The target was a Holliday junction DNA helicase RuvB-like protein from Pseudomonadota.

Target sequence: MTAQLAFDLPARASLRREDFFASPANAMALATLEAGGWPLDKLLLIGPPGSGKTHLAHIWAARAGATLLEAAALGQTDVDARATGPVVLEDAATVAGDARAETALFHLHNRLAERRLPFLMTAATPPRDWGIRLPDLLSRMQGTALTRIEPPDDALLSAVLVKQFSDRQIAVPPALIPWLVARMGRSLAEARNLVADLDALALARGVPISRTLAAEVLDSA

Starting binder sequence: MPSEEELKKKAFELLPEDAKITYKRIKRAGNTGMLELFLKIQRPAFKAFDVDSYEIMVRLMSA

Modelled complex:
């Protein structure tokens, strides 16, 4: 019995379904993951750091029963033993320039393809930008269908800021939210870090979080 | 025509799961302005509502 990516599968501790906000920035990627049946059974999910690509990949892995692999460790992994079901390879670009990791990825790819098993990879950039040295691996990666998560839009950044302040039980003026969004980077991680930095500074100074305090945090690079 | 309670219940059910948690926390804190902002942030979840129903929903959910 196969459910759609309706986010009803059990979540992993820090990357649970209930912590994921759907938005226009991730809608196409969500639809592509949900549809399945990817060209040649492989898909590359591309998004900048902080876009939520790892969160989406973990949600898909939980639904598909996939093994999660880190590319940084791939050269030390028995890929034949791991190619027995669907696979997620996170941060795939990190194999580039490491001959053992590149060879391991090439073999993993071939074994999954032979067995018609789904292969989801994540990266920040397309394969031509990774610096792959093994020509056969580059060819295979360039033949992989891509789906993209866009940088977070204003609505998504706003929702995460509101959630972060709410989770910490911190009252802030509602007008602070769009003020911060207009002045911060387009990263979910930066949104979380900004709230943490504001909380810490407010505590250290014994004052409530305000636009004035937020301006100090943003100015102190 | 749906009652105010039916509209409110339907609207809450449309929120993403994590948005439900955040909504409840803001509501418990009594922060009406933040509730209005948060519901407007979640507008794509309510695109099936016509404009009049959406505006009524925001008032009811923020009260």
């Amino acid at each position: 019995m196969t459910a759609q990516l309706a986010f009803d599968l059990p979540a992993r501790a820090s990357l649970r379904r209930e912590d994921f906000f759907a938005s226009p920035a991730n809608a196409m990627a969500l639809a592509t993951l949900e549809a399945g049946g990817w060209p040649l059974d492989k898909l590359l999910l591309i998004g900048p750091p902080g876009s939520g690509k790892t969160h989406l990949a973990h949600i898909w892995a939980a639904r598909a029963g996939a093994t999660l692999l880190e590319a940084a460790a791939l050269g030390q992994t028995d890929v034949d033993a791991r190619a027995t079901g669907p696979v997620v390879l996170e941060d795939a670009a990190t194999v580039a320039g490491d001959a053992r990791a590149e060879t391991a990825l090439f073999h993993l790819h071939n074994r999954l393809a032979e067995r018609r098993l789904p292969f989801l990879m994540t990266a920040a950039t397309p394969p031509r930008d990774w610096g792959i040295r093994l020509p056969d691996l580059l060819s295979r990666m360039q033949g992989t269908a891509l789906t993209r998560i866009e940088p977070p839009d204003d609505a998504l950044l706003s929702a995460v800021l509101v959630k972060q302040f709410s989770d910490r039980q911190i009252a802030v003026p509602p007008a602070l939210i769009p003020w911060l969004v207009a002045r911060m980077g387009r990263s979910l991680a930066e949104a979380r870090n900004l709230v943490a930095d504001l909380d810490a500074l407010a505590l250290a100074r014994g004052v409530p979080i305000s636009r004035t305090l937020a301006a100090e945090v943003l100015d102190s690079a | 025509m749906p009652s105010e309670e039916e509209l409110k219940k339907k609207a809450f059910e449309l929120l993403p799961e994590d948005a439900k948690i955040t909504y409840k926390r803001i509501k418990r804190a009594g922060n009406t302005g933040m509730l209005e902002l948060f519901l407007k942030i979640q507008r794509p979840a309510f695109k099936a509502f016509d404009v009049d129903s959406y505006e009524i929903m925001v008032r009811l959910m923020s009260a």

All structures and effects on binding described here were estimated by computation, not measured.

The first step introduced p.Gly33Tyr into the starting binder and was predicted to be detrimental to binding. Gly33, in the binder's second helix, had only grazed the target's Pro174. The variant could not be placed reliably on the target, so the contacts offered no explanation, and the starting design remained the current lead.

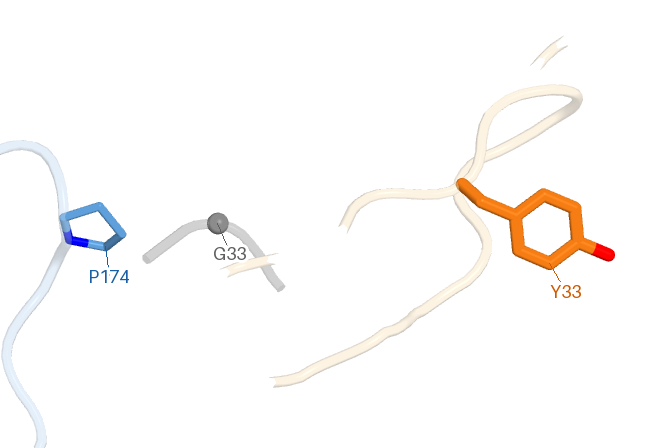
Binder mutation p.Gly33Tyr near target Pro174, with the variant laid onto the earlier pose (old side chain gray, new one orange, target residues blue). Dashes in these pictures mark polar contacts in a single prediction; some don't hold up in repeat predictions, and the text doesn't count them.

For p.Leu37Glu, the computed effect on binding was unfavorable. Leu37, one turn further along that helix, had rested against the target's Pro174 and Ile177, whereas the variant had no dependable pose. A carboxylate was presumably a poor substitute for leucine on this nonpolar surface, and Leu37 was retained.

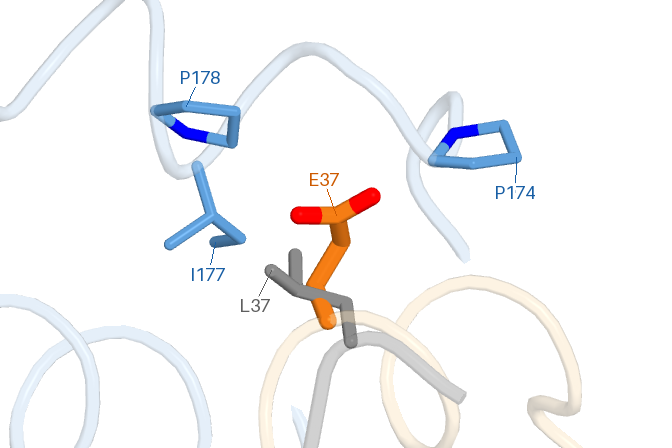
Binder mutation p.Leu37Glu with target Pro174, Ile177 and Pro178.

When p.Ile41Val was compared with the current lead, the predicted advantage lay with the lead. Ile41, also in the second helix, had covered the target's helical residues Ala155, Ser158 and Ala159. No convincing complex emerged with valine, which is one carbon smaller and may have reached these short side chains less well. Isoleucine was kept.

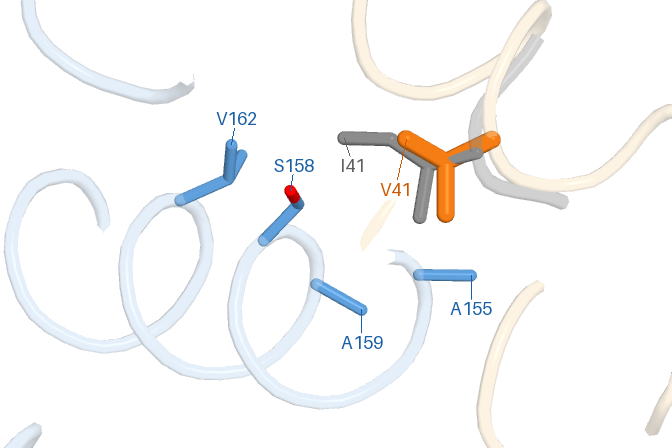
Binder mutation p.Ile41Val with target Ala155, Ser158, Ala159 and Val162.

Together, p.Leu14Tyr and p.Asn31Asp yielded a binder expected to grip the target less firmly. Leu14, in the first helix, had made no consistent contact, while the loop residue Asn31 had brushed the target's Val172 and Pro174. A charge beside these nonpolar residues may have been costly, but the variant's position was uncertain and the two effects could not be separated. The pair was discarded.

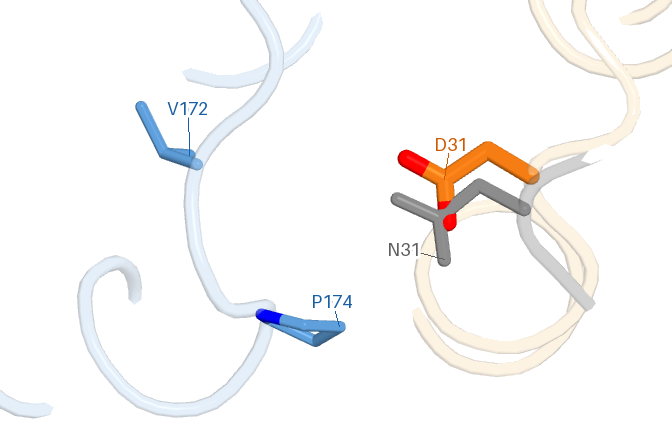
Binder mutation p.Asn31Asp with target Val172 and Pro174.

With p.Leu14Tyr and p.Leu39Lys in place, the binder was predicted to outperform the current lead by a wide margin. Unlike the leucine before it, Tyr14 lay against the target's Leu30, Ala31 and Glu34 and formed a hydrogen bond to Glu34. Position 39, in the second helix, had no steady partner before or after. The binder's amino-terminal region also engaged, with Met1 meeting target Trp38, Pro2 meeting Ala35 and Leu7 meeting Met28.

These contacts suggested a broader seating of the first helix, and lysine may have helped indirectly by replacing an unused hydrophobic side chain. Neither mutation could be credited alone, particularly as Tyr14 had also been present in the preceding step. Both were carried forward.

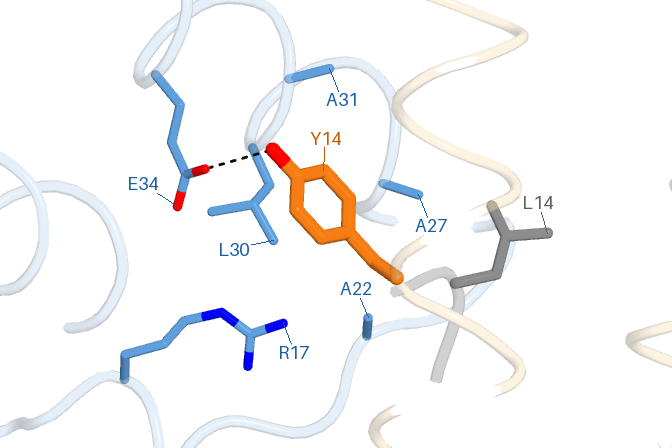
Binder mutation p.Leu14Tyr with target Arg17, Ala22, Ala27, Leu30, Ala31 and Glu34, the old binder laid onto the new pose.

The variant combining p.Leu7Met, p.Ala11Met and p.Met34Leu probably bound far less strongly, according to the prediction. In the first helix, Leu7 had contacted target Met28 and Ala31, and Ala11 had sat against Ala27 and Met28. In the second, Met34 had spanned target Val162, Pro174 and Ile177. The variant lacked a credible pose and was rejected. Crowding at position 11 was one possible cause, although no mutation was isolated.

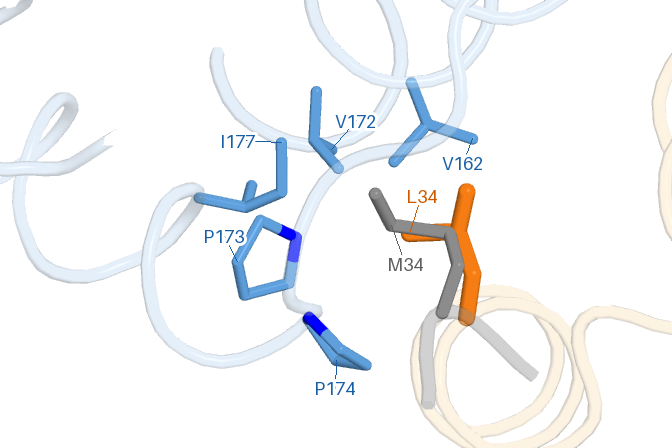
Binder mutation p.Met34Leu with target Val162, Val172, Pro173, Pro174 and Ile177.

Applied to the same lead, p.Leu37Phe was predicted to be highly detrimental to binding. Leucine's fit against target Pro174 and Ile177 gave way to an unresolved binding arrangement. Since both a charged and an aromatic replacement had fared poorly, the site appeared to select for aliphatic shape as well as hydrophobicity. Leu37 again stayed.

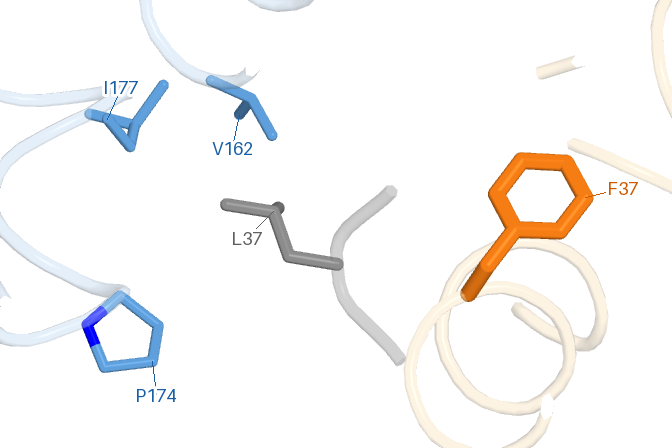
Binder mutation p.Leu37Phe with target Val162, Pro174 and Ile177, the variant laid onto the earlier pose.

For p.Lys8Arg, p.Arg25Lys and p.Gln42Met together, the computed effect was favorable. In the first helix, Arg8 settled against target Met28, which lysine had only skimmed, and Lys25 preserved the salt bridge that arginine had made with target Asp167. In the second, Met42 took over glutamine's contact with target Phe21, plausibly giving the ring a better nonpolar partner. Binder Phe49 gained a contact with target Ala27, while binder Leu15 lost one with Ala22. The individual contributions were unknown, and all three mutations entered the lead.

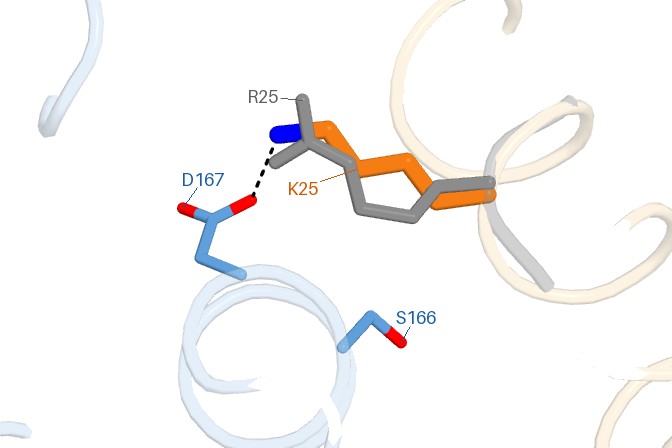
Binder mutation p.Arg25Lys with target Ser166 and Asp167.

Between the current lead and a variant carrying p.Ala11Leu, p.Gly33Asp and p.Ala48Ile, the prediction strongly favored the lead. Ala11 had adjoined target Ala27 and Met28, Gly33 had lightly touched Pro174, and Ala48, in the second helix, had met Pro24. No trustworthy pose was obtained. Enlarging closely apposed alanines may have forced the surfaces apart, though the added charge could also have contributed. None of the mutations was kept.

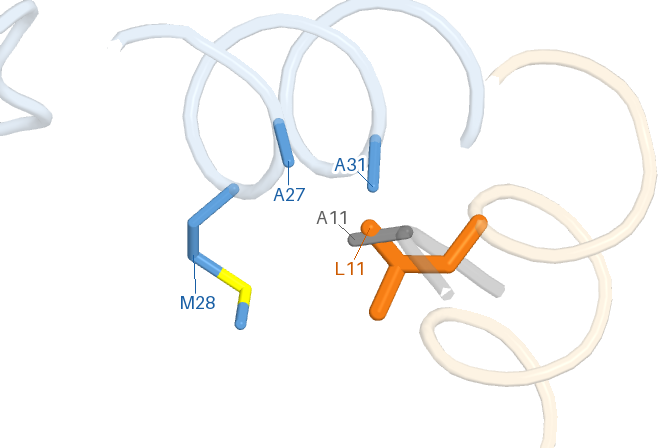
Binder mutation p.Ala11Leu with target Ala27, Met28 and Ala31.

The mutation p.Pro16Leu yielded a binder expected to hold the target more firmly. Neither residue made steady contact with the target, but the neighboring Leu15 regained target Ala22, while binder Phe49 lost Ala27. Proline lacks the backbone amide hydrogen used in helical bonding, so its replacement may have regularized the first helix. This variant became the lead.

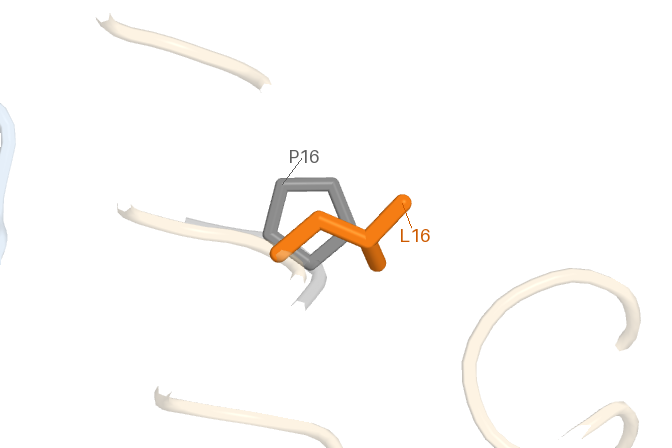
Binder mutation p.Pro16Leu, with no target residue close enough to be drawn.

With p.Glu4Val and p.Gly33Phe, the binder roughly matched the current lead in predicted binding. Position 4, early in the first helix, remained at the fringe of target Met28, and position 33 at the fringe of Pro174. The added hydrophobic surface thus found little to cover, and the pair was not adopted. The tolerance of phenylalanine here argued against bulk alone as the explanation for the earlier tyrosine result.

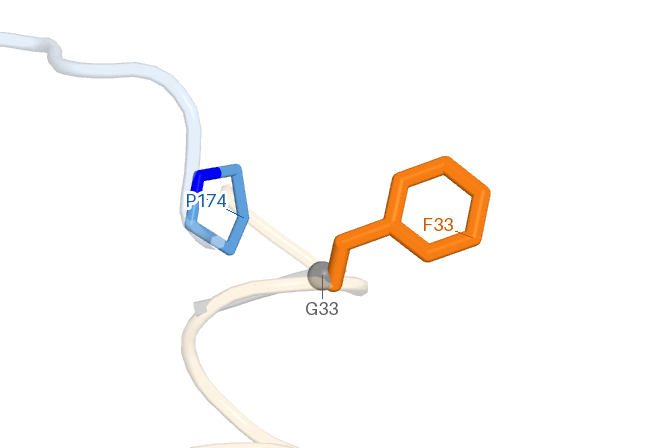
Binder mutation p.Gly33Phe with target Pro174.

The p.Leu60Lys variant was modelled as probably binding more strongly. Position 60, in the third helix, had no regular contact with the target in either form, and the only change at the interface was that binder Thr22 lost touch with target Lys163. The contacts therefore did not explain the gain, although lysine may have been better suited to a solvent-facing site. The mutation was carried forward.

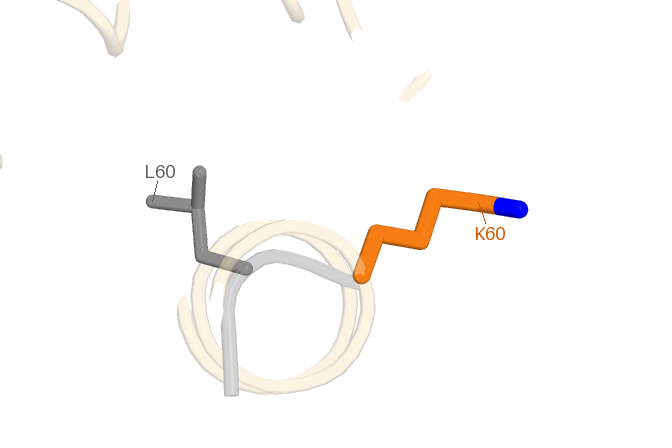
Binder mutation p.Leu60Lys, with no target residue close enough to be drawn.

In this background, p.Leu7Val was predicted to be approximately neutral. Valine maintained leucine's contacts with target Met28 and Ala31, suggesting that a smaller aliphatic group sufficed. The lead kept Leu7.

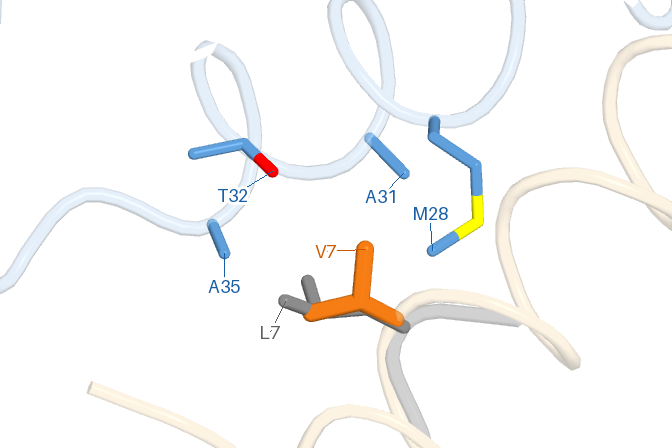
Binder mutation p.Leu7Val with target Met28, Ala31, Thr32 and Ala35.

For p.Ala11Val, p.Met34Glu and p.Phe38Met together, the computed effect was unfavorable. Val11 still met target Ala27 and Met28. Glu34, however, exchanged methionine's packing against target Val162, Pro174 and Ile177 for glancing contacts with Ile170, Ala171, Val172 and Pro174. Nearby in the second helix, Met38 retained target Phe21 but lost phenylalanine's contact with Val162.

Elsewhere, binder Thr22 recovered target Lys163, while Met1 left Gly37 and Leu15 left Ala22 and Ser23. Reduced coverage of the hydrophobic patch around target Val162 was a plausible cause, though not attributable to one mutation. The variant was set aside.

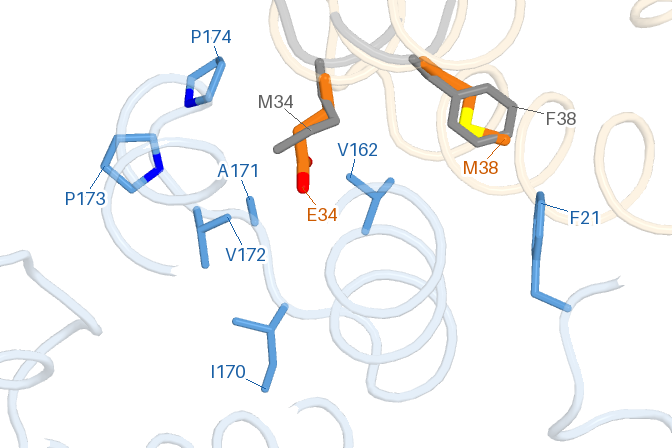
Binder mutations p.Met34Glu and p.Phe38Met with target Phe21, Val162, Ile170, Ala171, Val172, Pro173 and Pro174.

The comparison of p.Met34Gln with the current lead ended in a predicted near tie. Glutamine, uncharged and similar in length to methionine, stayed against target Val162 but relinquished Pro174 and Ile177. Those contacts seemed dispensable at this position, perhaps because binder Leu37 also supplied them. Met34 was retained.

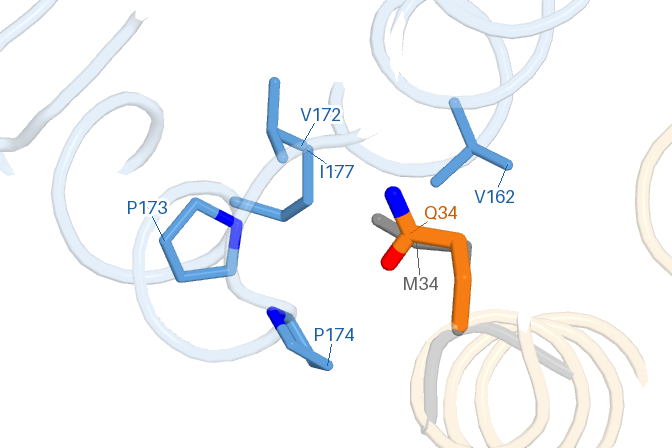
Binder mutation p.Met34Gln with target Val162, Val172, Pro173, Pro174 and Ile177.

The reversion p.Tyr14Leu yielded a binder expected to grip about as firmly as the current lead. Leucine now occupied the same site as tyrosine, against target Leu30, Ala31 and Glu34, although binder Met1 lost its contact with Gly37. In this background, neither the ring nor its hydroxyl appeared necessary, which cautioned against ascribing the earlier large gain to tyrosine's hydrogen bond. Tyr14 remained.

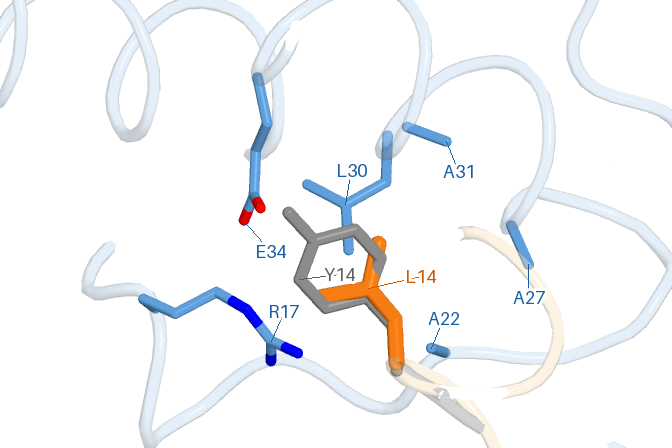
Binder mutation p.Tyr14Leu with target Arg17, Ala22, Ala27, Leu30, Ala31 and Glu34.

The best design overall was thus the lead established by p.Leu60Lys, which also carried p.Lys8Arg, p.Leu14Tyr, p.Pro16Leu, p.Arg25Lys, p.Leu39Lys and p.Gln42Met. Its interface was modelled with confidence, and its predicted binding far exceeded that of the starting design.

Final binder sequence: MPSEEELRKKAFEYLLEDAKITYKKIKRAGNTGMLELFKKIMRPAFKAFDVDSYEIMVRKMSA

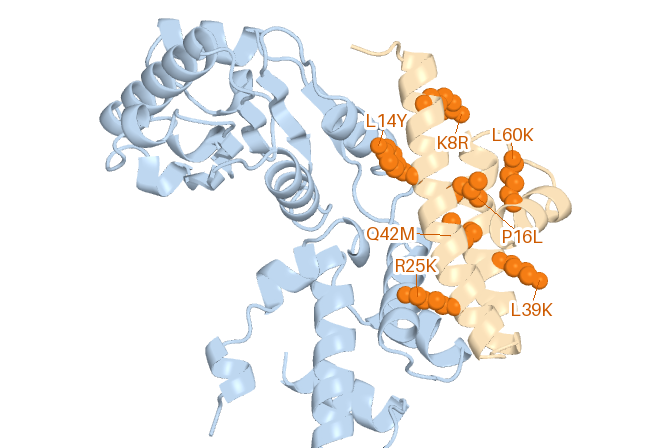
The whole final complex, with the target pale blue, the binder pale orange and the side chains that differ from the start as orange spheres.

Taken together, the predictions favored a largely nonpolar interface across two regions of the target. On the target's Ala155 to Ile177 region, they preferred leucine at binder position 37 and isoleucine at 41, with an uncharged methionine or glutamine at 34 reaching Val162. Binder Phe38 linked Val162 to Phe21 in the other region, where Met42 also lay against Phe21 and Leu15, Ala45, Ala48 and Phe49 gathered around Pro24. Along the target helix from Ala27 to Ala35, the favored binders presented leucine or valine at position 7, alanine at 11, and tyrosine or leucine at 14. Salt bridges from binder Asp18 to target Arg17, and from lysine or arginine at 25 to target Asp167, complemented this packing.

Away from the interface, the predictions favored leucine over proline at binder position 16 and lysine over leucine at 60. They disfavored glutamate or phenylalanine at 37 and shortening Ile41 to valine. More tentatively, since the evidence came from combined mutations, they argued against enlarging Ala11 or Ala48 and against placing acidic residues at 31, 33 or 34, beside the target's nonpolar Pro174 loop.